An arginine on a strand of the 3-hydroxyacyl-[acyl-carrier-protein] dehydratase FabZ, from Cereibacter sphaeroides, stands just before a run of three glycines. Its long, positive side chain marks one side of a site that also includes an aspartate and a stretch of hydrophobic residues.

The target sequence: MTEAAEATLSADIQLIQRIIPHRYPFLLVDRVRDIVPNQSAVGIKCVTMNEPQFTGHFPGLPIFPGVQIIEAMAQTAAVLVGVSLDLADKGAKVYFMGIDGAKFRRKVVPGDVLEMTVTVKRGGGKVWKFEGRASVDGELAAEAEFAAMLDIPKG

The starting design, an 82-residue minibinder: GFSMYDETYTIEFTHGDKTVTATRKEYSPEFLEYMSLDAKYWFDIEVTDENGNDYDPSNDEYDEIFAIGLEKMDAYIAEINQ

The predicted pose of the binder on its target:
Amino acid sequence: MTEAAEATLSADIQLIQRIIPHRYPFLLVDRVRDIVPNQSAVGIKCVTMNEPQFTGHFPGLPIFPGVQIIEAMAQTAAVLVGVSLDLADKGAKVYFMGIDGAKFRRKVVPGDVLEMTVTVKRGGGKVWKFEGRASVDGELAAEAEFAAMLDIPKG
Amino acid sequence: GFSMYDETYTIEFTHGDKTVTATRKEYSPEFLEYMSLDAKYWFDIEVTDENGNDYDPSNDEYDEIFAIGLEKMDAYIAEINQ
Repeated sequence: MTEAAEATLSADIQLIQRIIPHRYPFLLVDRVRDIVPNQSAVGIKCVTMNEPQFTGHFPGLPIFPGVQIIEAMAQTAAVLVGVSLDLADKGAKVYFMGIDGAKFRRKVVPGDVLEMTVTVKRGGGKVWKFEGRASVDGELAAEAEFAAMLDIPKG
Repeated sequence: GFSMYDETYTIEFTHGDKTVTATRKEYSPEFLEYMSLDAKYWFDIEVTDENGNDYDPSNDEYDEIFAIGLEKMDAYIAEINQ
């Protein structure tokens, strides 16, 4: 007899919007799956032609900007923190502190599903550090390390 | 392409019996504009014990050392730029 699989934690777009303040056109994560509290999560961004950045990046050649891949990973990490610490609707702030080691390995285009694995390298205090790896169809598209500072209103 | 960083500053200091290496990497103007970052630099610390082995501080220790490292790096940068 195999044990029943444990249910995975996830965040749909409704929960995401209760955790992070980003809205169209700066909200770049559609859902987060496989949340392991304080450890890891997988963010999902469906890249479509109907996104406003493609009017300028680039006319006749739509490429999802590398900067937005990094931002999407950071938003995924913020959702991971928010679920891990039960921060929905609590006014917590996650301040982005910076990026290290950003590398871009392939173009991301309309029709791609961007899968963004974020892993906590340090967490539980005020300073949080993450490794992010974004893939399309299992092929690495981008990676970076990034840090954030958590500010929870006292209550 | 373009480089992520213009300048990198490294300092060392002691905290108890540990050696702390603090690194500040200033983003290049090109990278700042490309990413539209509010942050102007990457900052991090690495901690080693008296034998030179990596040391993993507790969360409270890390937060304390990180804050001290920021202050010492700011002071160092101010000194060399006077």

All the structures and binding effects here were computed, and none was measured. In each round a script altered the best design so far, called the reference, and the changes were carried forward only if the variant replaced it.

Round 1 changed Trp42 to Tyr in the binder's third strand. The tryptophan lay against the target's Gly98, Ile99, Asp100, Phe146 and Ala147, and hydrogen-bonded to Asp100. The variant was predicted to bind worse. Tyrosine still covered Gly98 through Asp100 but lost the hydrogen bond, Phe146 and Ala147, probably because its smaller ring could not span the patch.

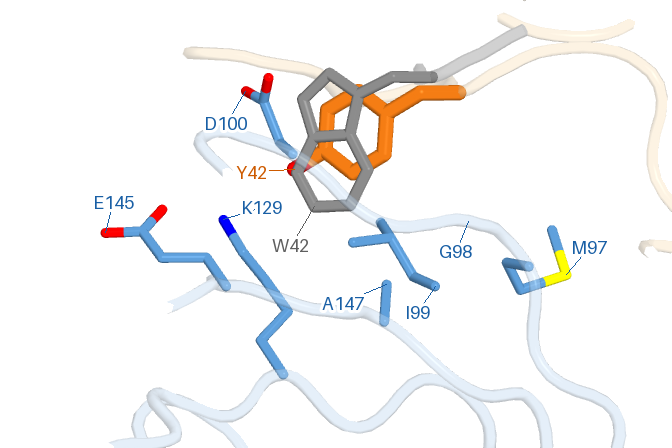
Trp42 to Tyr, with the old side chain gray, the new one orange and target residues, including Gly98, Ile99 and Asp100, blue. Dashes in these pictures mark polar contacts in a single prediction; a bond that most other predictions lack is treated as absent in the text.

Round 2 changed Met4 to Glu in a binder loop, where methionine touched target residues Ile99 through Ala102. The computed effect on binding was favorable, and this became the reference. Glutamate hydrogen-bonded to the backbone of the target's Gly101, and binder Met35 reached Ile99. These gains apparently outweighed placing a negative charge beside Asp100.

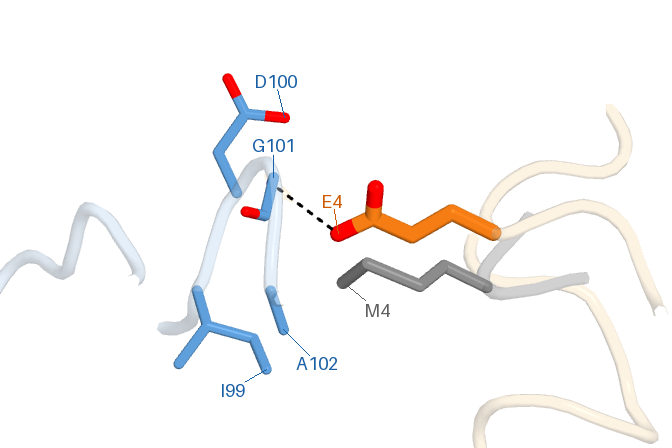
Met4 to Glu, with target Ile99, Asp100, Gly101 and Ala102.

Round 3 changed Tyr62 to Ala in the binder's second helix. The tyrosine rested on the target's Arg122 and Val127 and hydrogen-bonded to Lys129. Predicted binding strength shrank. Alanine made no lasting contact, presumably being too short to reach.

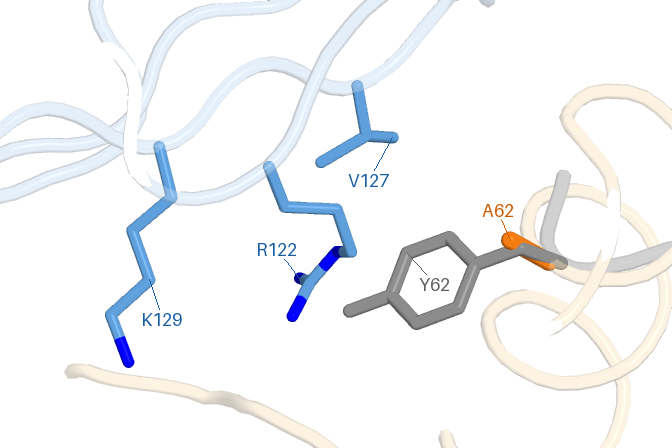
Tyr62 to Ala, with target Arg122, Val127 and Lys129.

Round 4 changed Asn59 to Tyr in the same helix. The asparagine hydrogen-bonded to the target's Arg122 and Gly123 backbone and touched Gly124. The modelled variant bound worse. Tyrosine lay against Gly123 and Gly124 without those bonds, suggesting that a small polar group suited this glycine loop better than a ring.

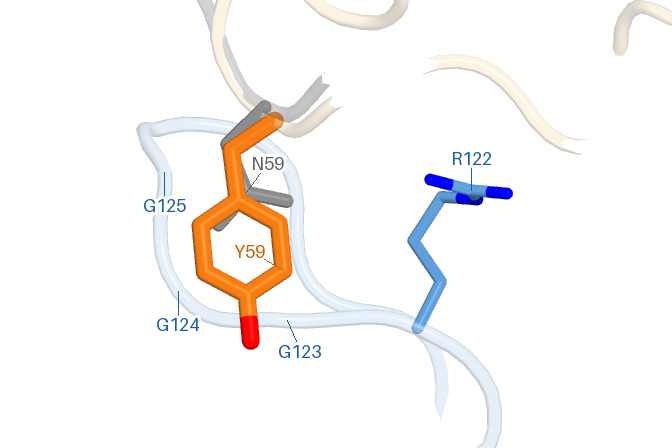
Asn59 to Tyr, with target Arg122 and Gly123 through Gly125.

Round 5 changed Trp42 to Arg, replacing the ring that reached from the target's Gly98 to Ala147. The prediction for binding was strongly unfavorable. No reliable bound arrangement emerged, so there were no new contacts to read. A flexible, charged chain was probably a poor substitute for a broad, flat surface.

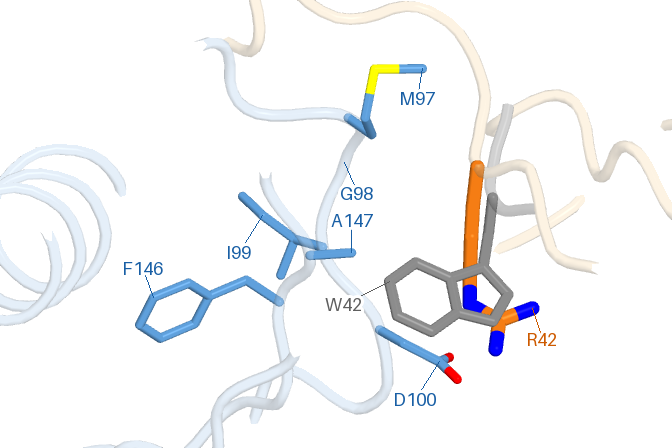
Trp42 to Arg, with target Gly98, Asp100, Phe146 and Ala147.

Round 6 combined Glu4 to Asn with Trp42 to Phe. Both old residues touched the target's Asp100, with the glutamate also bonding to Gly101 and the tryptophan reaching Phe146 and Ala147. Expected binding strength fell sharply, and the binder could not be placed with confidence. A smaller ring at 42 may have hurt again, but neither change was tested alone.

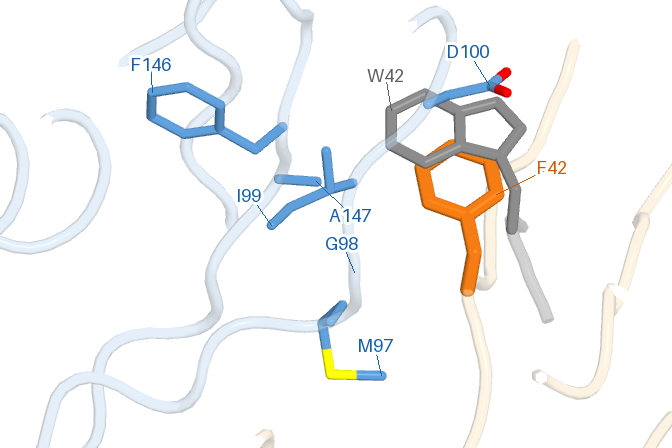
Trp42 to Phe, with target Gly98, Asp100, Phe146 and Ala147.

Round 7 paired Asn59 to Tyr with Tyr62 to Glu, replacing helix residues that both met the target's Arg122. This variant was predicted to bind far worse, and its position on the target was uncertain. Since Tyr59 alone had cost less, the glutamate probably added to the damage.

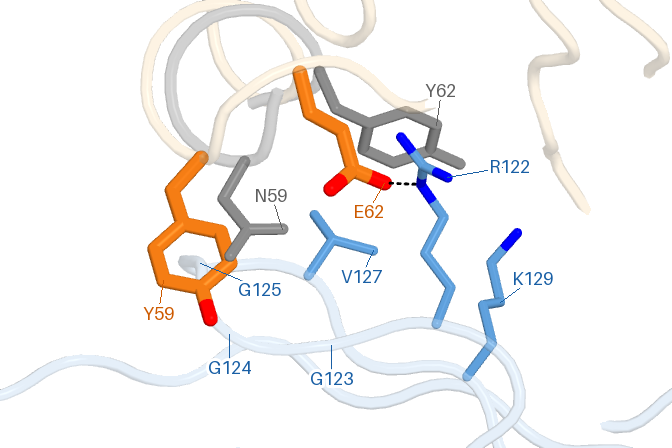
Asn59 to Tyr and Tyr62 to Glu, with target Arg122, Gly124 and Val127.

Round 8 changed Phe66 to Tyr in the second helix, where the ring leaned on the target's Met97 and Val127. The computed effect on binding was neutral, leaving the reference in place. Tyrosine kept Val127 but lost Met97, so retaining an aromatic ring may have been enough.

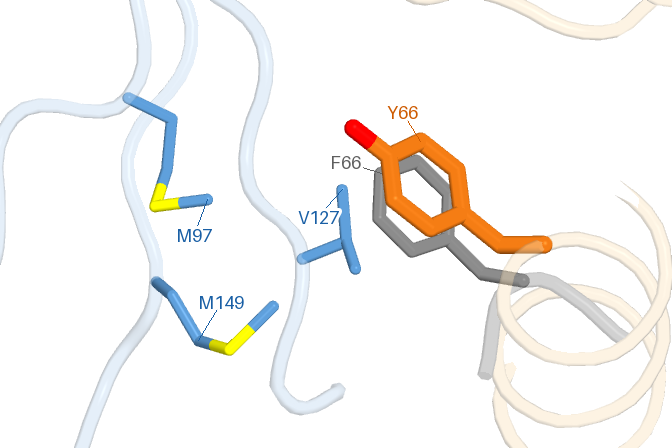
Phe66 to Tyr, with target Met97, Val127 and Met149.

Round 9 changed Leu70 to Gln and Ile80 to Val, farther along that helix, where neither consistently touched the target. Predicted binding strength held, and neither change was kept. Gln70 only grazed the target's Met97 and Val80 stayed out of contact, which likely explains the indifference.

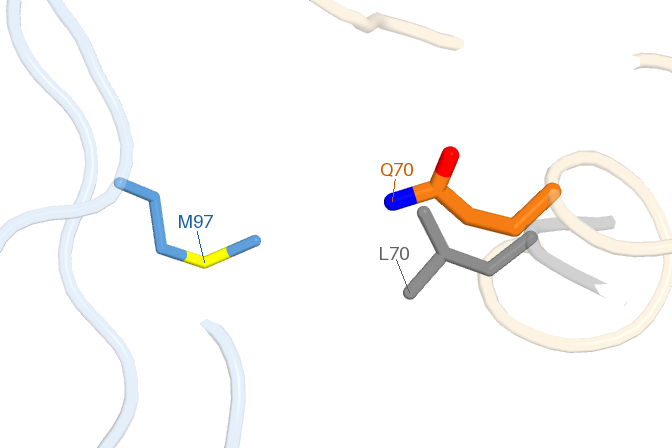
Leu70 to Gln, with target Met97.

Round 10 changed Tyr34 to Leu in the binder's first helix, where tyrosine brushed the target's Val67 and Phe104. The modelled variant bound about equally and was set aside. Leucine settled against Val67, while binder Asp44 came near the target's like-charged Glu145. Small gains and losses may have cancelled.

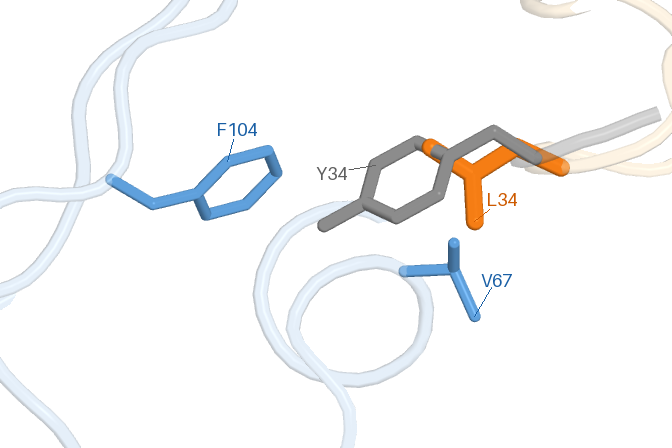
Tyr34 to Leu, with target Val67 and Phe104.

Round 11 changed Ser36 to Glu, at a binder loop position with no regular partner on the target. The prediction for binding was slightly favorable, making this the reference. Glutamate found no partner either, so the contacts did not explain the gain.

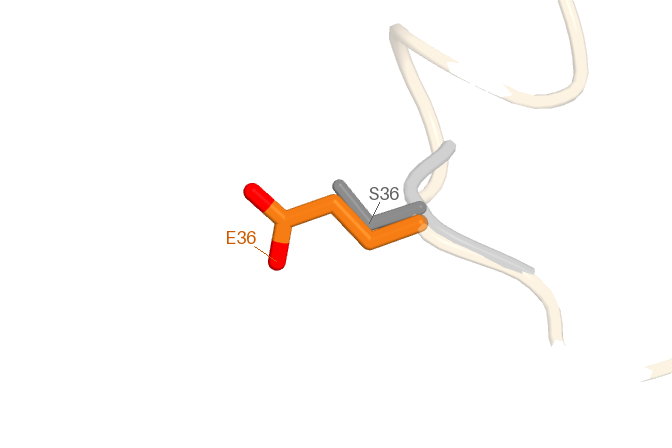
Ser36 to Glu, with no target residue near enough to be drawn.

Round 12 combined Met35 to Leu in the first helix with Tyr41 to Ser in the third strand. The methionine sat against the target's Val67, Ile70 and Ile99, while the tyrosine skimmed Met97. Computed binding strength declined. Leucine retained only Ile99, and serine lightly touched Met97 and Gly98. Losing methionine's reach is a plausible cause, though the changes were not separated.

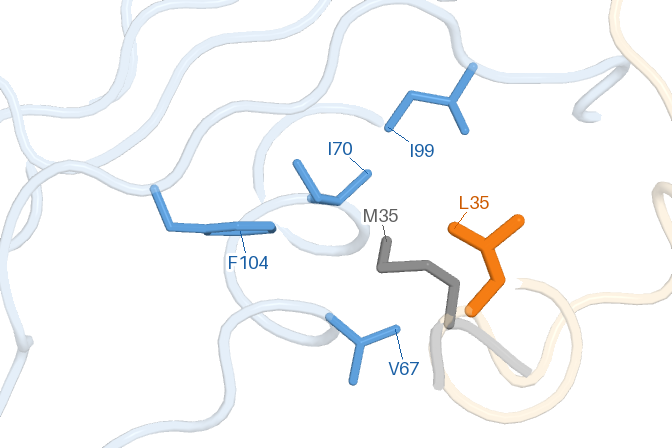
Met35 to Leu, with target Val67, Ile70 and Ile99.

Round 13 changed Tyr62 to Gln, replacing the ring over the target's Arg122 and Val127. The variant was expected to bind worse. Glutamine touched only Arg122, and binder Asn59 lost its hydrogen bond to that arginine. A slim polar chain seemed unable to cover the valine.

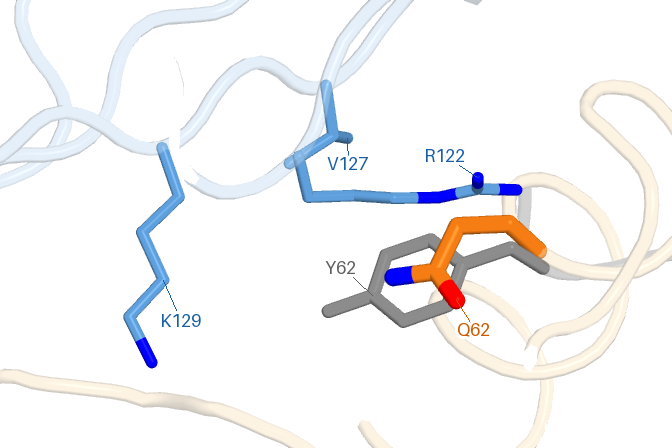
Tyr62 to Gln, with target Arg122, Val127 and Lys129.

Round 14 changed Asn59 to Asp. The asparagine now hydrogen-bonded to the target's Arg122 and touched Gly124 and Gly125. The predicted effect on binding was neutral, so asparagine stayed. Aspartate formed a salt bridge with Arg122 and kept Gly124, but the backbone of binder Pro57 lost its bond to the arginine, perhaps an even trade.

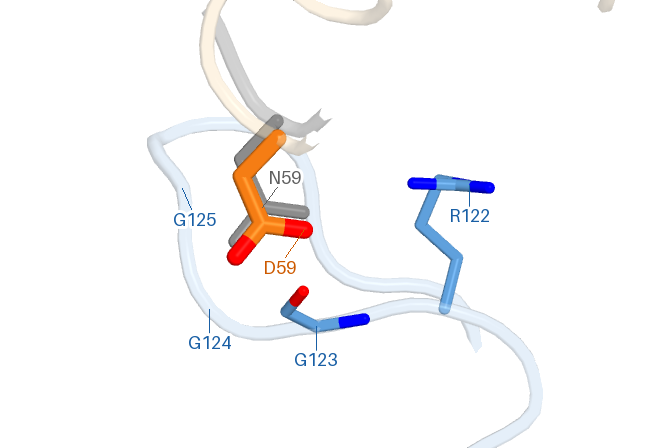
Asn59 to Asp, with target Arg122 and Gly123 through Gly125.

Round 15 changed Tyr27 to His in the binder's second strand, where tyrosine hydrogen-bonded to the backbone of the target's Ile99. Modelled binding strength dropped steeply. Histidine kept that bond and pressed against Ile99, but binder Phe31 and Met35 both lost Ile99, and Met35 also lost Ile70. The tyrosine may have been supporting this hydrophobic cluster.

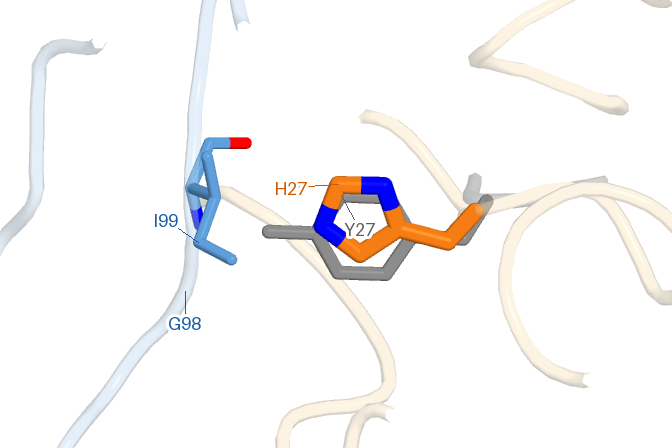
Tyr27 to His, with target Gly98 and Ile99.

Round 16 paired Asp56 to Glu, in a binder loop, with Tyr62 to Phe. The aspartate formed a salt bridge with the target's Arg122, and the tyrosine covered Arg122 and Val127. The computed verdict on binding was unfavorable. Both replacements preserved those contacts, although binder Asn59 lost its hydrogen bond to Arg122 and binder Tyr5 its bond to Ile99. A subtle shift in fit may have been responsible, caused by either change or both.

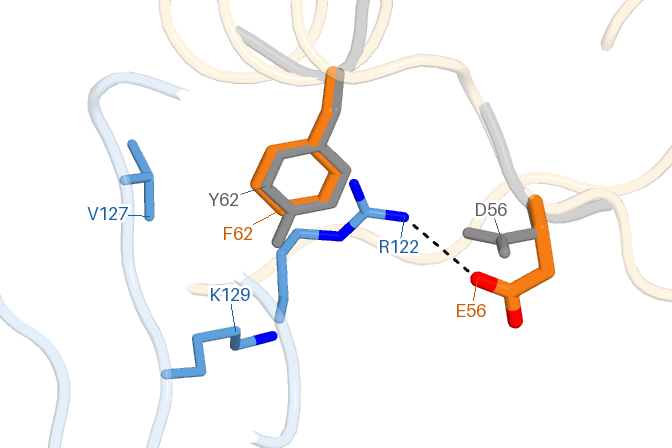
Tyr62 to Phe and Asp56 to Glu, with target Arg122, Val127 and Lys129.

Round 17 changed Asp38 to Asn and Ala39 to Val in the loop before the binder's third strand. The aspartate had no persistent contact, and the alanine just brushed the target's Met97 and Gly98. Predicted binding strength grew, and this became the reference. Valine nestled against the target's Phe96 and Met97, while Asn38 remained unengaged. Added hydrophobic contact could explain the gain, but removing a negative charge may also have mattered.

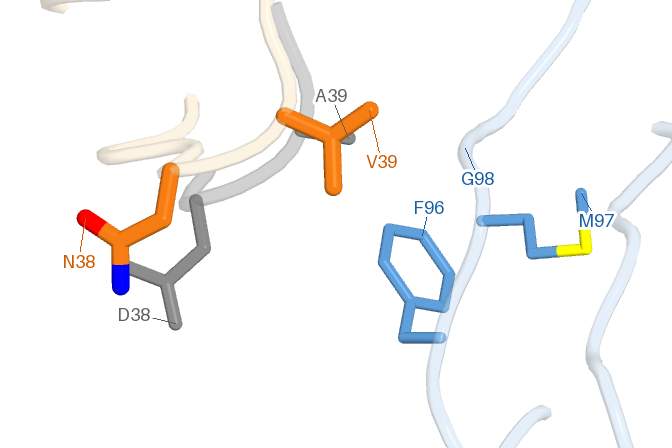
Ala39 to Val and Asp38 to Asn, with target Phe96, Met97 and Gly98.

Round 18 changed Tyr62 to Glu on its own, with the tyrosine still resting on the target's Arg122 and Val127. The variant was predicted to bind far worse. Glutamate made a salt bridge to Arg122 but lost Val127, and binder Asp56 and Asn59 lost their bonds to the arginine. The new pairing apparently disrupted an existing network while sacrificing the ring's coverage.

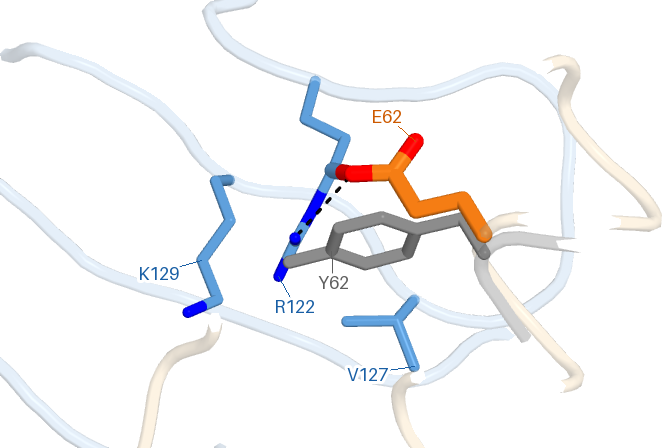
Tyr62 to Glu, with target Arg122, Val127 and Lys129.

The best design overall came from round 17 and carried Met4 to Glu, Ser36 to Glu, Asp38 to Asn and Ala39 to Val. It was predicted to bind far better than the start, with moderate confidence in the modelled interface.

The final sequence: GFSEYDETYTIEFTHGDKTVTATRKEYSPEFLEYMELNVKYWFDIEVTDENGNDYDPSNDEYDEIFAIGLEKMDAYIAEINQ

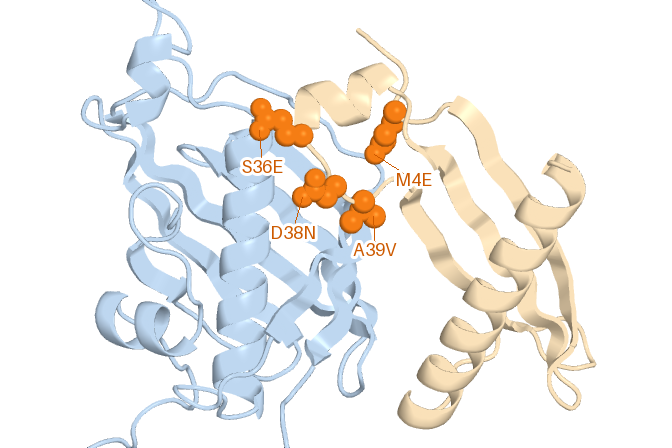
The final complex, with the target pale blue, the binder pale orange and side chains that differ from the start as orange spheres.

Against this target, the predictions favor a binder built around large aromatic side chains: tryptophan at 42 spanning the target's Gly98 through Asp100, Phe146 and Ala147, tyrosine at 27 beside Ile99, and tyrosine at 62 over Arg122 and Val127. At binder position 66, either phenylalanine or tyrosine served. The favored design also placed Met35 against the target's Val67, Ile70 and Ile99, and Val39 against Phe96 and Met97, though both positions were tested only in paired changes.

Around these, the predictions favor well-placed polar groups: glutamate at binder position 4 for the target's Gly101 backbone, and asparagine or aspartate at 59, alongside Asp56, for the target's Arg122. They argue against shrinking the rings at 27, 42 and 62, putting a bulky ring at 59, or trading the aromatic at 42 or 62 for a charge, even where the target offers an opposite charge nearby.